The target is UPF0102 protein DVS28_a3416 from Euzebya: MHDRQQLGAHGEALAADHLRAAGHEILHRNWRTSVEGVRGELDLVTRDRDTLVVVEVKTRRSTLAGTASEAVGWQKRRRLRRLTGLYLAEHPHRGPVRGDVVALDLADDGRWAITHHRGVW

The starting antibody Fv, numbered sequentially along each of VH and VL: VH: QVQLVQSGAEVKKPGASVKVSCKASGYTFSFLAMHWVRQAPGQGLEWMGRINFLKGKTKYAPRLQDRVTMTRDTSTSTVYMELSSLRSEDTAVYYCARLFLPYGDYWGQGTTVTVSS VL: DVVMTQSPLSLPVTLGQPASISCKSSQSLSKQNQATQLNWFQQRPGQSPRRLIYWASLRASGVPDRFSGSGSGTDFTLKISRVEAEDVGVYYCMQDLSSPYTFGQGTRLEIK

Backbone model:
Amino acid sequence: MHDRQQLGAHGEALAADHLRAAGHEILHRNWRTSVEGVRGELDLVTRDRDTLVVVEVKTRRSTLAGTASEAVGWQKRRRLRRLTGLYLAEHPHRGPVRGDVVALDLADDGRWAITHHRGVW
Amino acid sequence: QVQLVQSGAEVKKPGASVKVSCKASGYTFSFLAMHWVRQAPGQGLEWMGRINFLKGKTKYAPRLQDRVTMTRDTSTSTVYMELSSLRSEDTAVYYCARLFLPYGDYWGQGTTVTVSS
Amino acid sequence: DVVMTQSPLSLPVTLGQPASISCKSSQSLSKQNQATQLNWFQQRPGQSPRRLIYWASLRASGVPDRFSGSGSGTDFTLKISRVEAEDVGVYYCMQDLSSPYTFGQGTRLEIK
């Protein structure tokens, strides 16, 4: 659906803006490995002081159902960890690595609710 | 590509009503609200309320809730703001706006409403 | 209602010099792990308002980088690093944390 794709792109841009305001440096957006045959992407890769932070962005319209879970399922988590390993092989980093979730919910009035869950994967 | 075009200027007497229209073209995210903001001459901006375009649900500023009514016509992509029991202090430029951070804020050109005896 | 108080209300500035506008809210606009719901709008003479800054510090699309916002809690600042002729107009802060949304009184920026 066009609206879902556009909403997702706006949500990812807003997540990046939030992270910059929180002091993160955005290193990559929608990063894909150069390794052939490996599918998937990392939504945002950032640096928060000495920590590399890989961020999964979830974007929704809040009017349907309250979110039951912002958790990343075990299969998605495994894939994201694999992609993070490939990222580190291509972009070496000294220091901690962390997986975050940024959830964005669009209200009727055009206002975004944003929740940043640190270290949840 | 999004345009908001408002109806023309109006002159009204105290006690009358005015209905201002705001037609959207190229409008995406039609599930979002349209806002109304007014500005009296030489004064600041005042938020009047909003209407959800698809559902018709409204939220009004408490100061105006007894006199303002917002409606929409989905077939023409138009929202309306009606203000009743007009007073001279209702003289203002009235704006419609779609506020969608940060990439989708669009404002109409404004409609001047003059209330004079 | 959240009251937004701006200062100064009139700001004459020499072309090319910096400008700074203060806005104070009657309630905190900051919440833990959430964006600060403070916006800055510009209204040029004869034009509709235009959003410059959202979430206190982020530039809206197409806004020159000479505009910057800062602050948290109840105290916020808009800065223009080098004023240009096209910056003449009235500047408003606005909170959208709670209904009704409320604006500051406006700061009229003029070139002297």
């Amino acid at each position: 659906m066009h609206d879902r794709q556009q909403l997702g792109a706006h949500g990812e841009a807003l997540a990046a803006d939030h992270l910059r305001a929180a002091g993160h440096e955005i290193l990559h957006r929608n990063w894909r490995t150069s390794v052939e045959g490996v599918r998937g992407e990392l939504d945002l890769v950032t640096r928060d002081r000495d920590t590399l932070v890989v961020v999964e962005v979830k974007t929704r319209r809040s009017t349907l159902a309250g979110t039951a879970s912002e958790a990343v399922g075990w299969q998605k988590r495994r894939r994201l960890r694999r992609l993070t390993g490939l990222y580190l092989a291509e972009h070496p980093h000294r220091g901690p690595v962390r997986g975050d979730v940024v959830a964005l919910d669009l209200a009727d009035d055009g206002r975004w609710a944003i929740t940043h869950h640190r270290g949840v994967w | 590509q999004v345009q908001l075009v408002q109806s023309g200027a109006e002159v009204k007497k105290p006690g009358a009503s005015v209905k201002v229209s705001c037609k959207a073209s190229g409008y995406t995210f039609s599930f979002l609200a349209m806002h109304w903001v007014r500005q009296a001459p030489g004064q600041g901006l005042e938020w009047m309320g909003r209407i959800n375009f698809l559902k018709g649900k409204t939220k009004y500023a408490p100061r105006l809730q007894d006199r303002v009514t917002m409606t929409r016509d989905t077939s023409t992509s138009t929202v309306y703001m009606e203000l009743s029991s007009l007073r001279s202090e209702d003289t203002a430029v009235y704006y419609c706006a779609r506020l969608f951070l940060p990439y989708g804020d669009y404002w109409g050109q404004g409609t001047t409403v003059t209330v004079s005896s | 209602d959240v009251v937004m108080t701006q200062s100064p209300l009139s700001l004459p500035v020499t072309l090319g010099q910096p400008a700074s506008i203060s806005c104070k809210s009657s309630q905190s606009l900051s919440k833990q792990n959430q964006a600060t719901q403070l916006n800055w709008f510009q209204q040029r003479p004869g034009q509709s308002p235009r959003r410059l800054i959202y979430w206190a510090s982020l530039r809206a699309s197409g806004v020159p980088d000479r505009f910057s916002g800062s602050g948290s809690g109840t105290d916020f600042t808009l800065k223009i690093s080098r004023v240009e002729a096209e910056d003449v107009g009235v500047y408003y802060c606005m909170q959208d944390l709670s209904s009704p949304y409320t604006f500051g009184q406006g700061t009229r920026l003029e070139i002297k």

All structures and effects described here come from computation, not from experiment.

The first candidate carries VH Phe31Lys and Tyr103Thr. In the starting design, Phe31 lies against target Arg61 and Leu106, while Tyr103 touches target His10 and hydrogen-bonds to Asp17. Predicted binding is about the same, so the starting design remains the incumbent. Lys31 forms a salt bridge with target Asp3, and Thr103 has no lasting contact. A gain and a loss may be cancelling out.

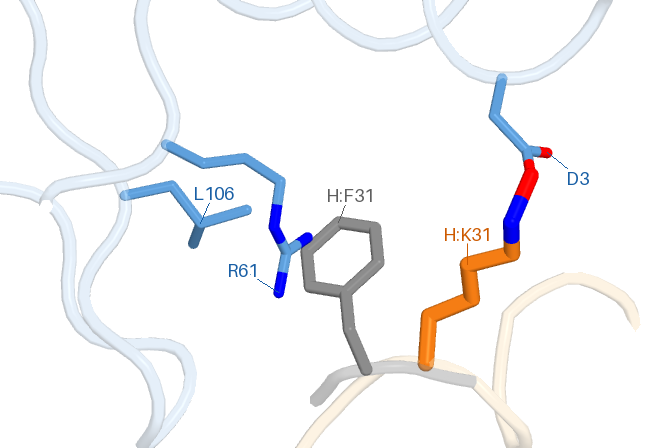
VH Phe31Lys, with the old side chain in gray, the new one in orange, and target Asp3, Arg61 and Leu106 in blue. Dashes in these pictures mark polar contacts in a single prediction; the text counts only contacts that most of the models share.

VH Asn52Asp and Lys55Arg change residues that only graze target Asp108 and Thr63, respectively. The candidate ranks worse and is dropped. Arg55 hydrogen-bonds to Thr63 but sits near the positive target Arg61, and Asp52 sits near the negative Asp108. Repulsion between like charges is the likely cost.

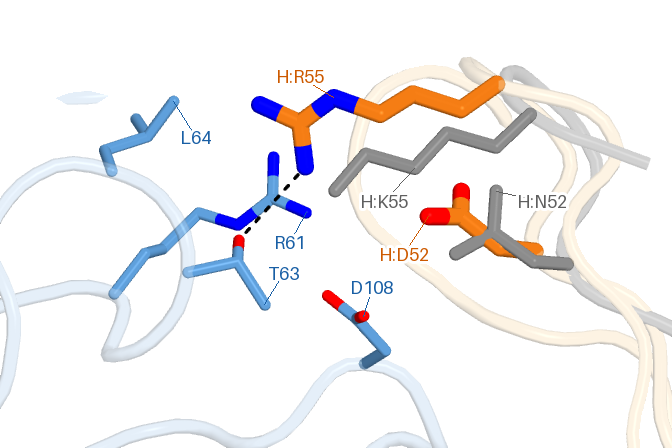
VH Lys55Arg and Asn52Asp with target Arg61, Thr63, Leu64 and Asp108.

Next come VH Phe29Trp and Leu101Tyr. Phe29 rests on target Gln6, Leu7 and His10, and Leu101 brushes target Gly110 and Trp112. The modelled interaction hardly changes, and the incumbent stays. Trp29 covers the same patch, while Tyr101 packs against target Arg111 and Trp112 and hydrogen-bonds with the latter. These added contacts bring no evident benefit.

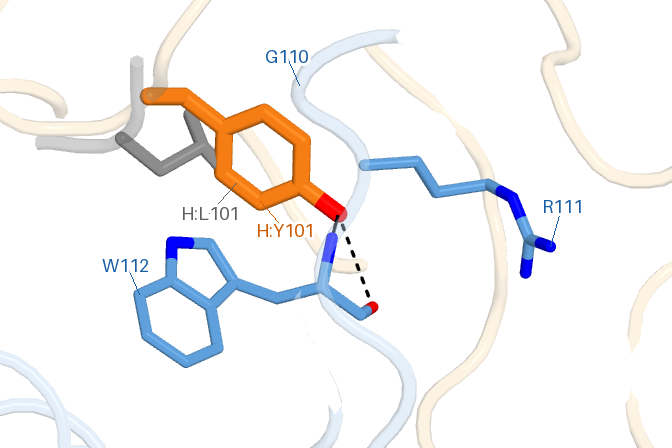
VH Leu101Tyr with target Gly110, Arg111 and Trp112.

VH Phe100Gly and Tyr103Lys replace two aromatic residues in CDR-H3. Phe100 contacts target His10, Leu106 and Trp112, and Tyr103 contacts target His10 and Asp17. This candidate is predicted to bind more tightly and becomes the incumbent. The Gly100 backbone hydrogen-bonds to Trp112, and Lys103 lies along target Leu14 and forms a salt bridge with Asp17. Elsewhere, VH Lys57 pairs with target Asp108. A positive charge plausibly suits Asp17 better than a hydroxyl does, and glycine may let the loop settle differently, but neither mutation is tested alone.

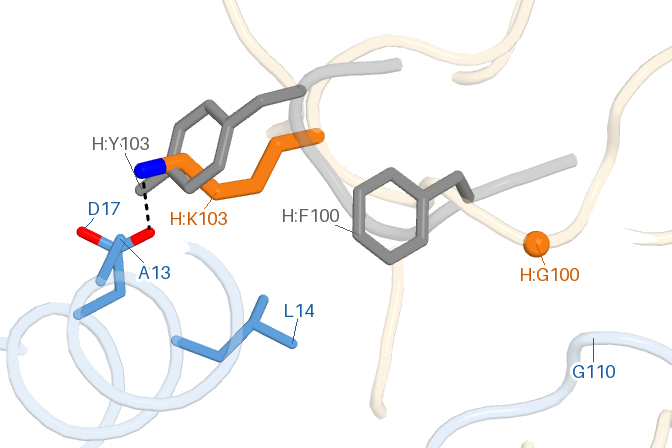
VH Tyr103Lys and Phe100Gly with target Ala13, Leu14, Asp17 and Gly110, the old binder superimposed on the new pose.

The next candidate combines VL Gln34Val and Trp55Met. Gln34 skims the target strand from Ala113 to Thr115. Trp55 packs against target Leu14, Trp112 and Ile114 and hydrogen-bonds to the Trp112 backbone. Predicted binding is weaker, and neither mutation is kept. Val34 remains peripheral, and Met55 retains only Ile114. A flexible methionine probably cannot replace the broad indole ring or its hydrogen-bond donor.

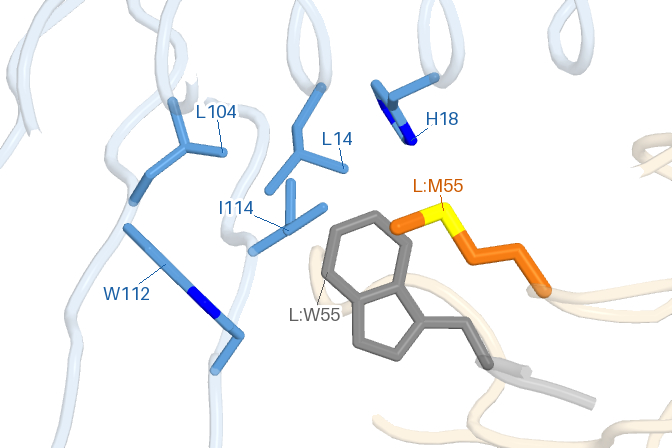
VL Trp55Met with target Leu14, His18, Leu104, Trp112 and Ile114.

VL Leu58Ile alters a residue lying against target Asp17 and Ala21, and VL Leu97Phe one in marginal contact with target Arg111. The pair is expected to help and joins the incumbent. Both new side chains touch what the old ones did. Elsewhere, VH Lys55 gains a salt bridge with target Asp108, while the hydrogen bond from VH Gly100 to target Trp112 is among the contacts lost. The local contacts do not explain the improvement.

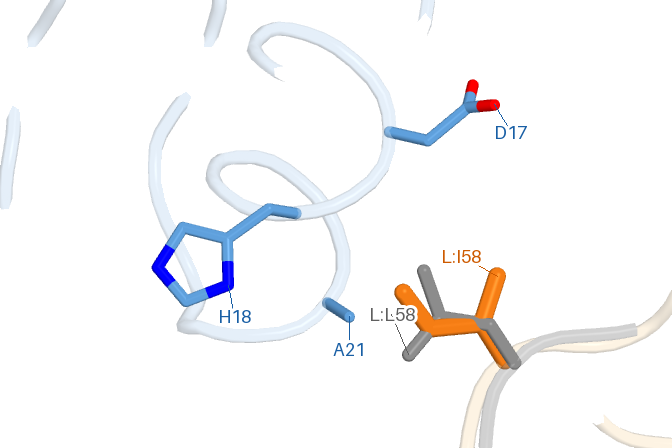
VL Leu58Ile with target Asp17, His18 and Ala21.

VL Gln34Ser and Trp55Leu revisit the glutamine beside the target strand and the tryptophan on target Leu14, Trp112 and Ile114. The modelled interaction gets weaker, so the incumbent stands. Ser34 gains a hydrogen bond to target Thr115. Leu55 still touches Trp112 and Ile114 but loses Leu14 and the backbone hydrogen bond, suggesting that hydrophobicity alone is not enough here.

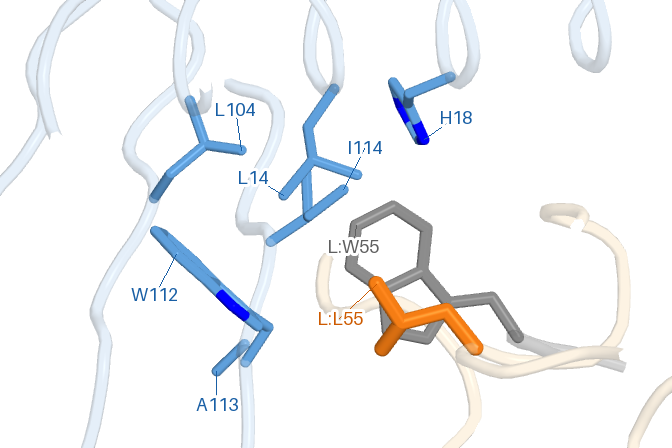
VL Trp55Leu with target Leu14, His18, Leu104 and Trp112 to Ile114.

VH Pro102Val comes with VL Asp96Glu. Pro102 sits on target Leu14, and Asp96 lies against target Arg111 and hydrogen-bonds to it through its own backbone. The candidate ranks far worse and is discarded. Val102 keeps Leu14, and Glu96 keeps the hydrogen bond but loses the packing. So modest a change hardly accounts for the drop, although losing proline's restraint on CDR-H3 may contribute.

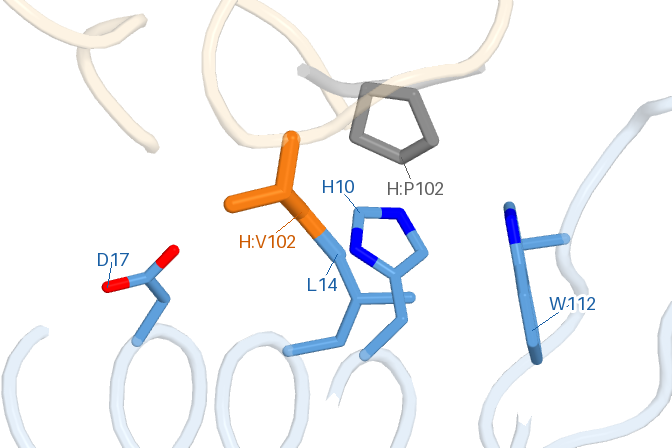
VH Pro102Val with target His10, Leu14, Asp17 and Trp112.

Another candidate pairs VH Leu99Ser with VL Gln37Asp. Leu99 lightly touches target Asp109 and Gly110, while Gln37 rests against target Arg111 and hydrogen-bonds to the Trp112 backbone. Predicted binding is much weaker, and the incumbent is retained. Asp37 forms a salt bridge with Arg111 but loses the backbone bond, as expected when a carboxylate replaces an amide donor. That loss may outweigh the charge pair, or Ser99, which only grazes Gly110, may support its loop less well.

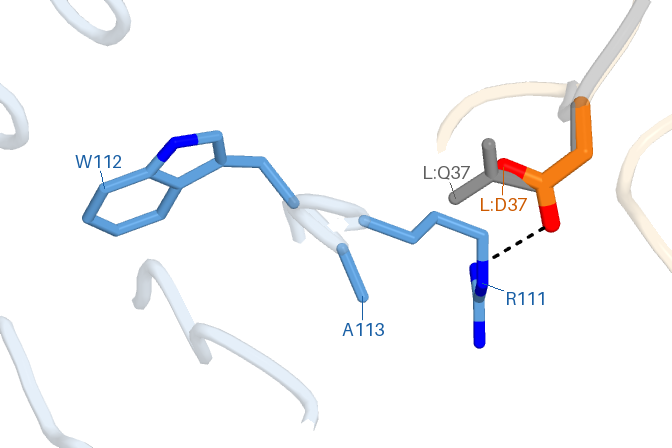
VL Gln37Asp with target Arg111, Trp112 and Ala113.

VL Gln37Ile and Trp55Tyr change two residues that hydrogen-bond to the target Trp112 backbone and pack around it. Together they are expected to hurt considerably and are not carried forward. Ile37 cannot form the side-chain hydrogen bond and scarcely reaches Trp112. Tyr55 preserves its own bond but packs only against target Ile114. Like methionine and leucine before it, tyrosine misses target Leu14, so the reach of the indole probably matters.

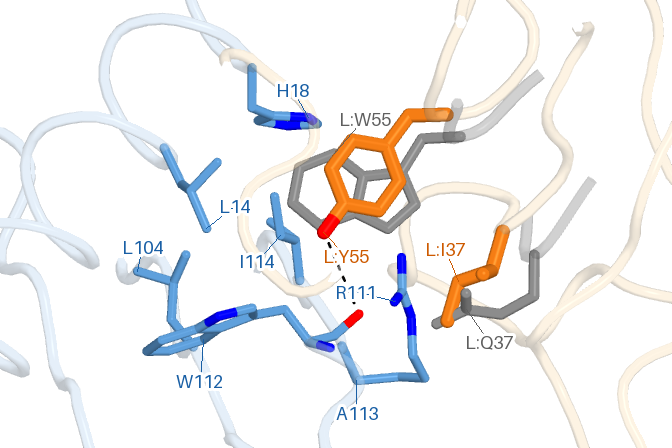
VL Trp55Tyr and Gln37Ile with target Leu14, His18, Leu104 and Arg111 to Ile114.

VH Asn52Gln and Leu101Ser follow. In the incumbent, Asn52 hydrogen-bonds to the backbone of target Asp108, and Leu101 leans on target Trp112. The ranking is essentially unchanged, and neither mutation is adopted. Gln52 adds packing and a hydrogen bond to the Asp108 side chain, but VH Lys55 loses its salt bridge there, and Ser101 no longer reaches Trp112. These exchanges may roughly balance.

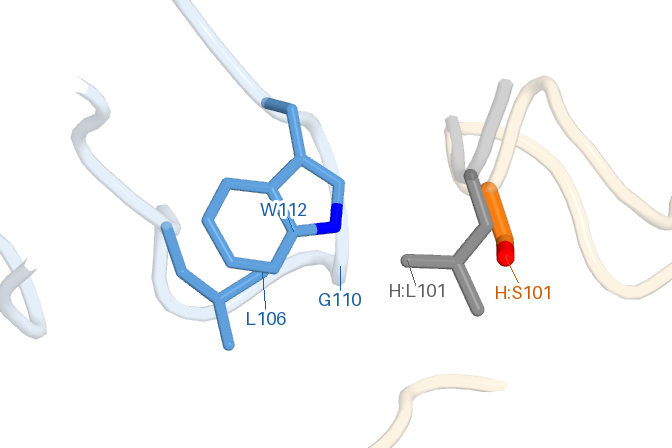
VH Leu101Ser with target Leu106, Gly110 and Trp112.

VL Ala35Val and Asp96Tyr affect an alanine paired backbone to backbone with target Ile114 and the aspartate on target Arg111. This candidate is predicted to bind more weakly and is set aside. Both positions keep their contacts, Val35 adds target His18, and Tyr96 adds a hydrogen bond to the target Asp109 backbone. The contacts offer no clear explanation, though extra bulk or the loss of a negative charge near Arg111 could be responsible.

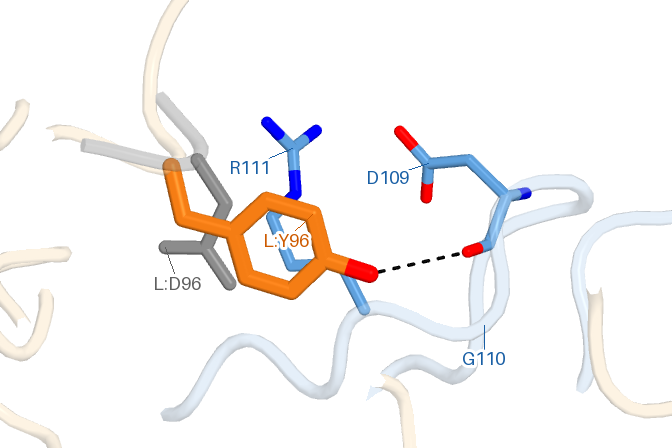
VL Asp96Tyr with target Asp109, Gly110 and Arg111.

VH Leu99Asn and VL Gln34Pro replace residues in only faint contact with the target, Leu99 at Asp109 and Gly110 and Gln34 at Ala113 to Thr115. The modelled interaction gets much weaker, leaving the incumbent in place. Asn99 hydrogen-bonds to the Gly110 backbone, and Pro34 touches target His18. However, VL Asn33 and Ala35 lose their backbone pairing with target His116 and Ile114. Proline probably distorts this stretch of CDR-L1, so even a lightly contacting position can matter through its neighbours.

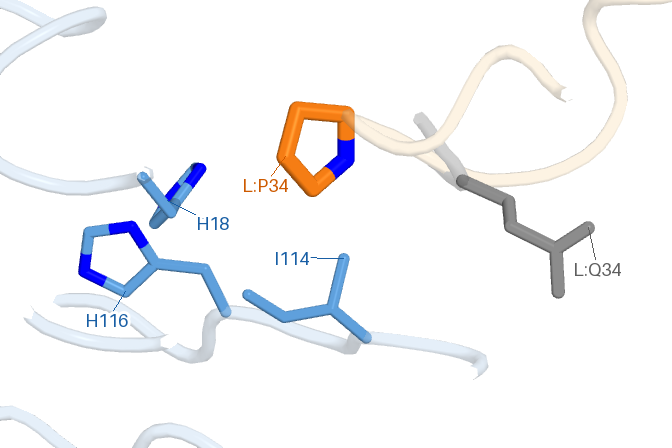
VL Gln34Pro with target His18, Ile114 and His116, the old binder superimposed on the new pose.

VH Tyr27Phe is combined with VH Arg50Tyr. Tyr27 has no persistent target contact, and Arg50 lies against target Asp109. Predicted binding is stronger, making this the incumbent. Phe27 stays out of contact, while Tyr50 spans target Asp108 and Asp109. VH Lys55 and Lys57 now also pack against Asp108, and VL Tyr101 against Asp109. A closer fit around this acidic loop may be the reason, though the effects of the two mutations are not separated.

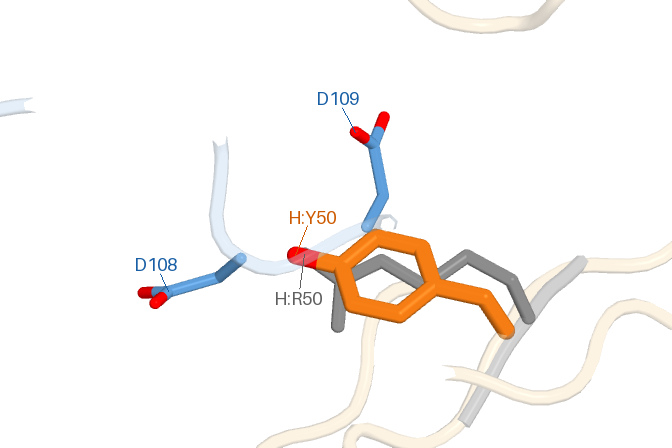
VH Arg50Tyr with target Asp108 and Asp109.

The best design overall ranks far better than the start and has a confidently predicted interface. It carries VH Tyr27Phe, Arg50Tyr, Phe100Gly and Tyr103Lys, with VL Leu58Ile and Leu97Phe.

Its sequence is: VH: QVQLVQSGAEVKKPGASVKVSCKASGFTFSFLAMHWVRQAPGQGLEWMGYINFLKGKTKYAPRLQDRVTMTRDTSTSTVYMELSSLRSEDTAVYYCARLGLPKGDYWGQGTTVTVSS VL: DVVMTQSPLSLPVTLGQPASISCKSSQSLSKQNQATQLNWFQQRPGQSPRRLIYWASIRASGVPDRFSGSGSGTDFTLKISRVEAEDVGVYYCMQDFSSPYTFGQGTRLEIK

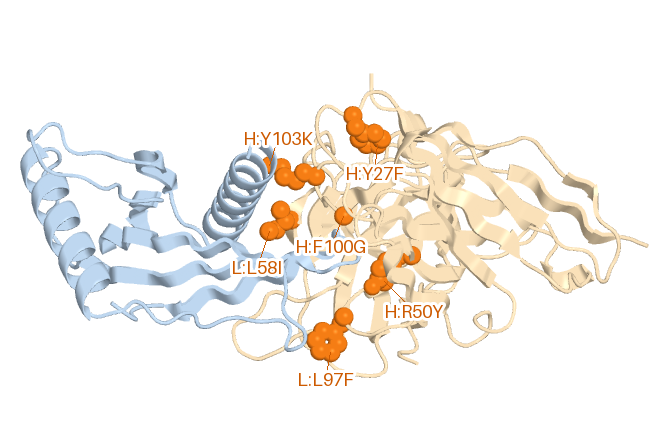
The final complex, with the target in pale blue, the binder in pale orange and the side chains that differ from the start as orange spheres.

The predictions favor a binder that follows the target strand from Arg111 to His116 and satisfies its backbone. VL Asn33 and Ala35 pair with it through their main chains, while the amide of VL Gln37 and the indole of VL Trp55 hydrogen-bond at Trp112. That large ring also bridges target Leu14 and Ile114, and the short, acidic VL Asp96 sits against Arg111.

Around target Asp108 and Asp109, the favored arrangement is a tyrosine at VH 50, a neutral amide at VH 52 and lysines at VH 55 and 57, with hydrogen bonds from VH His35 and VL Tyr101. At target Asp17, it is a lysine at VH 103, accompanied by glycine at VH 100, and a branched aliphatic side chain at VL 58.

Because the mutations come in pairs, preferences at single positions remain inferences. With that caution, the predictions argue against like charges near target Asp108 or Arg61, proline at VL 34, smaller side chains at VL 55 and loss of the donor at VL 37. Candidates that change VH Leu99, VH Pro102 or VL Asp96 also rank worse, even when they add contacts.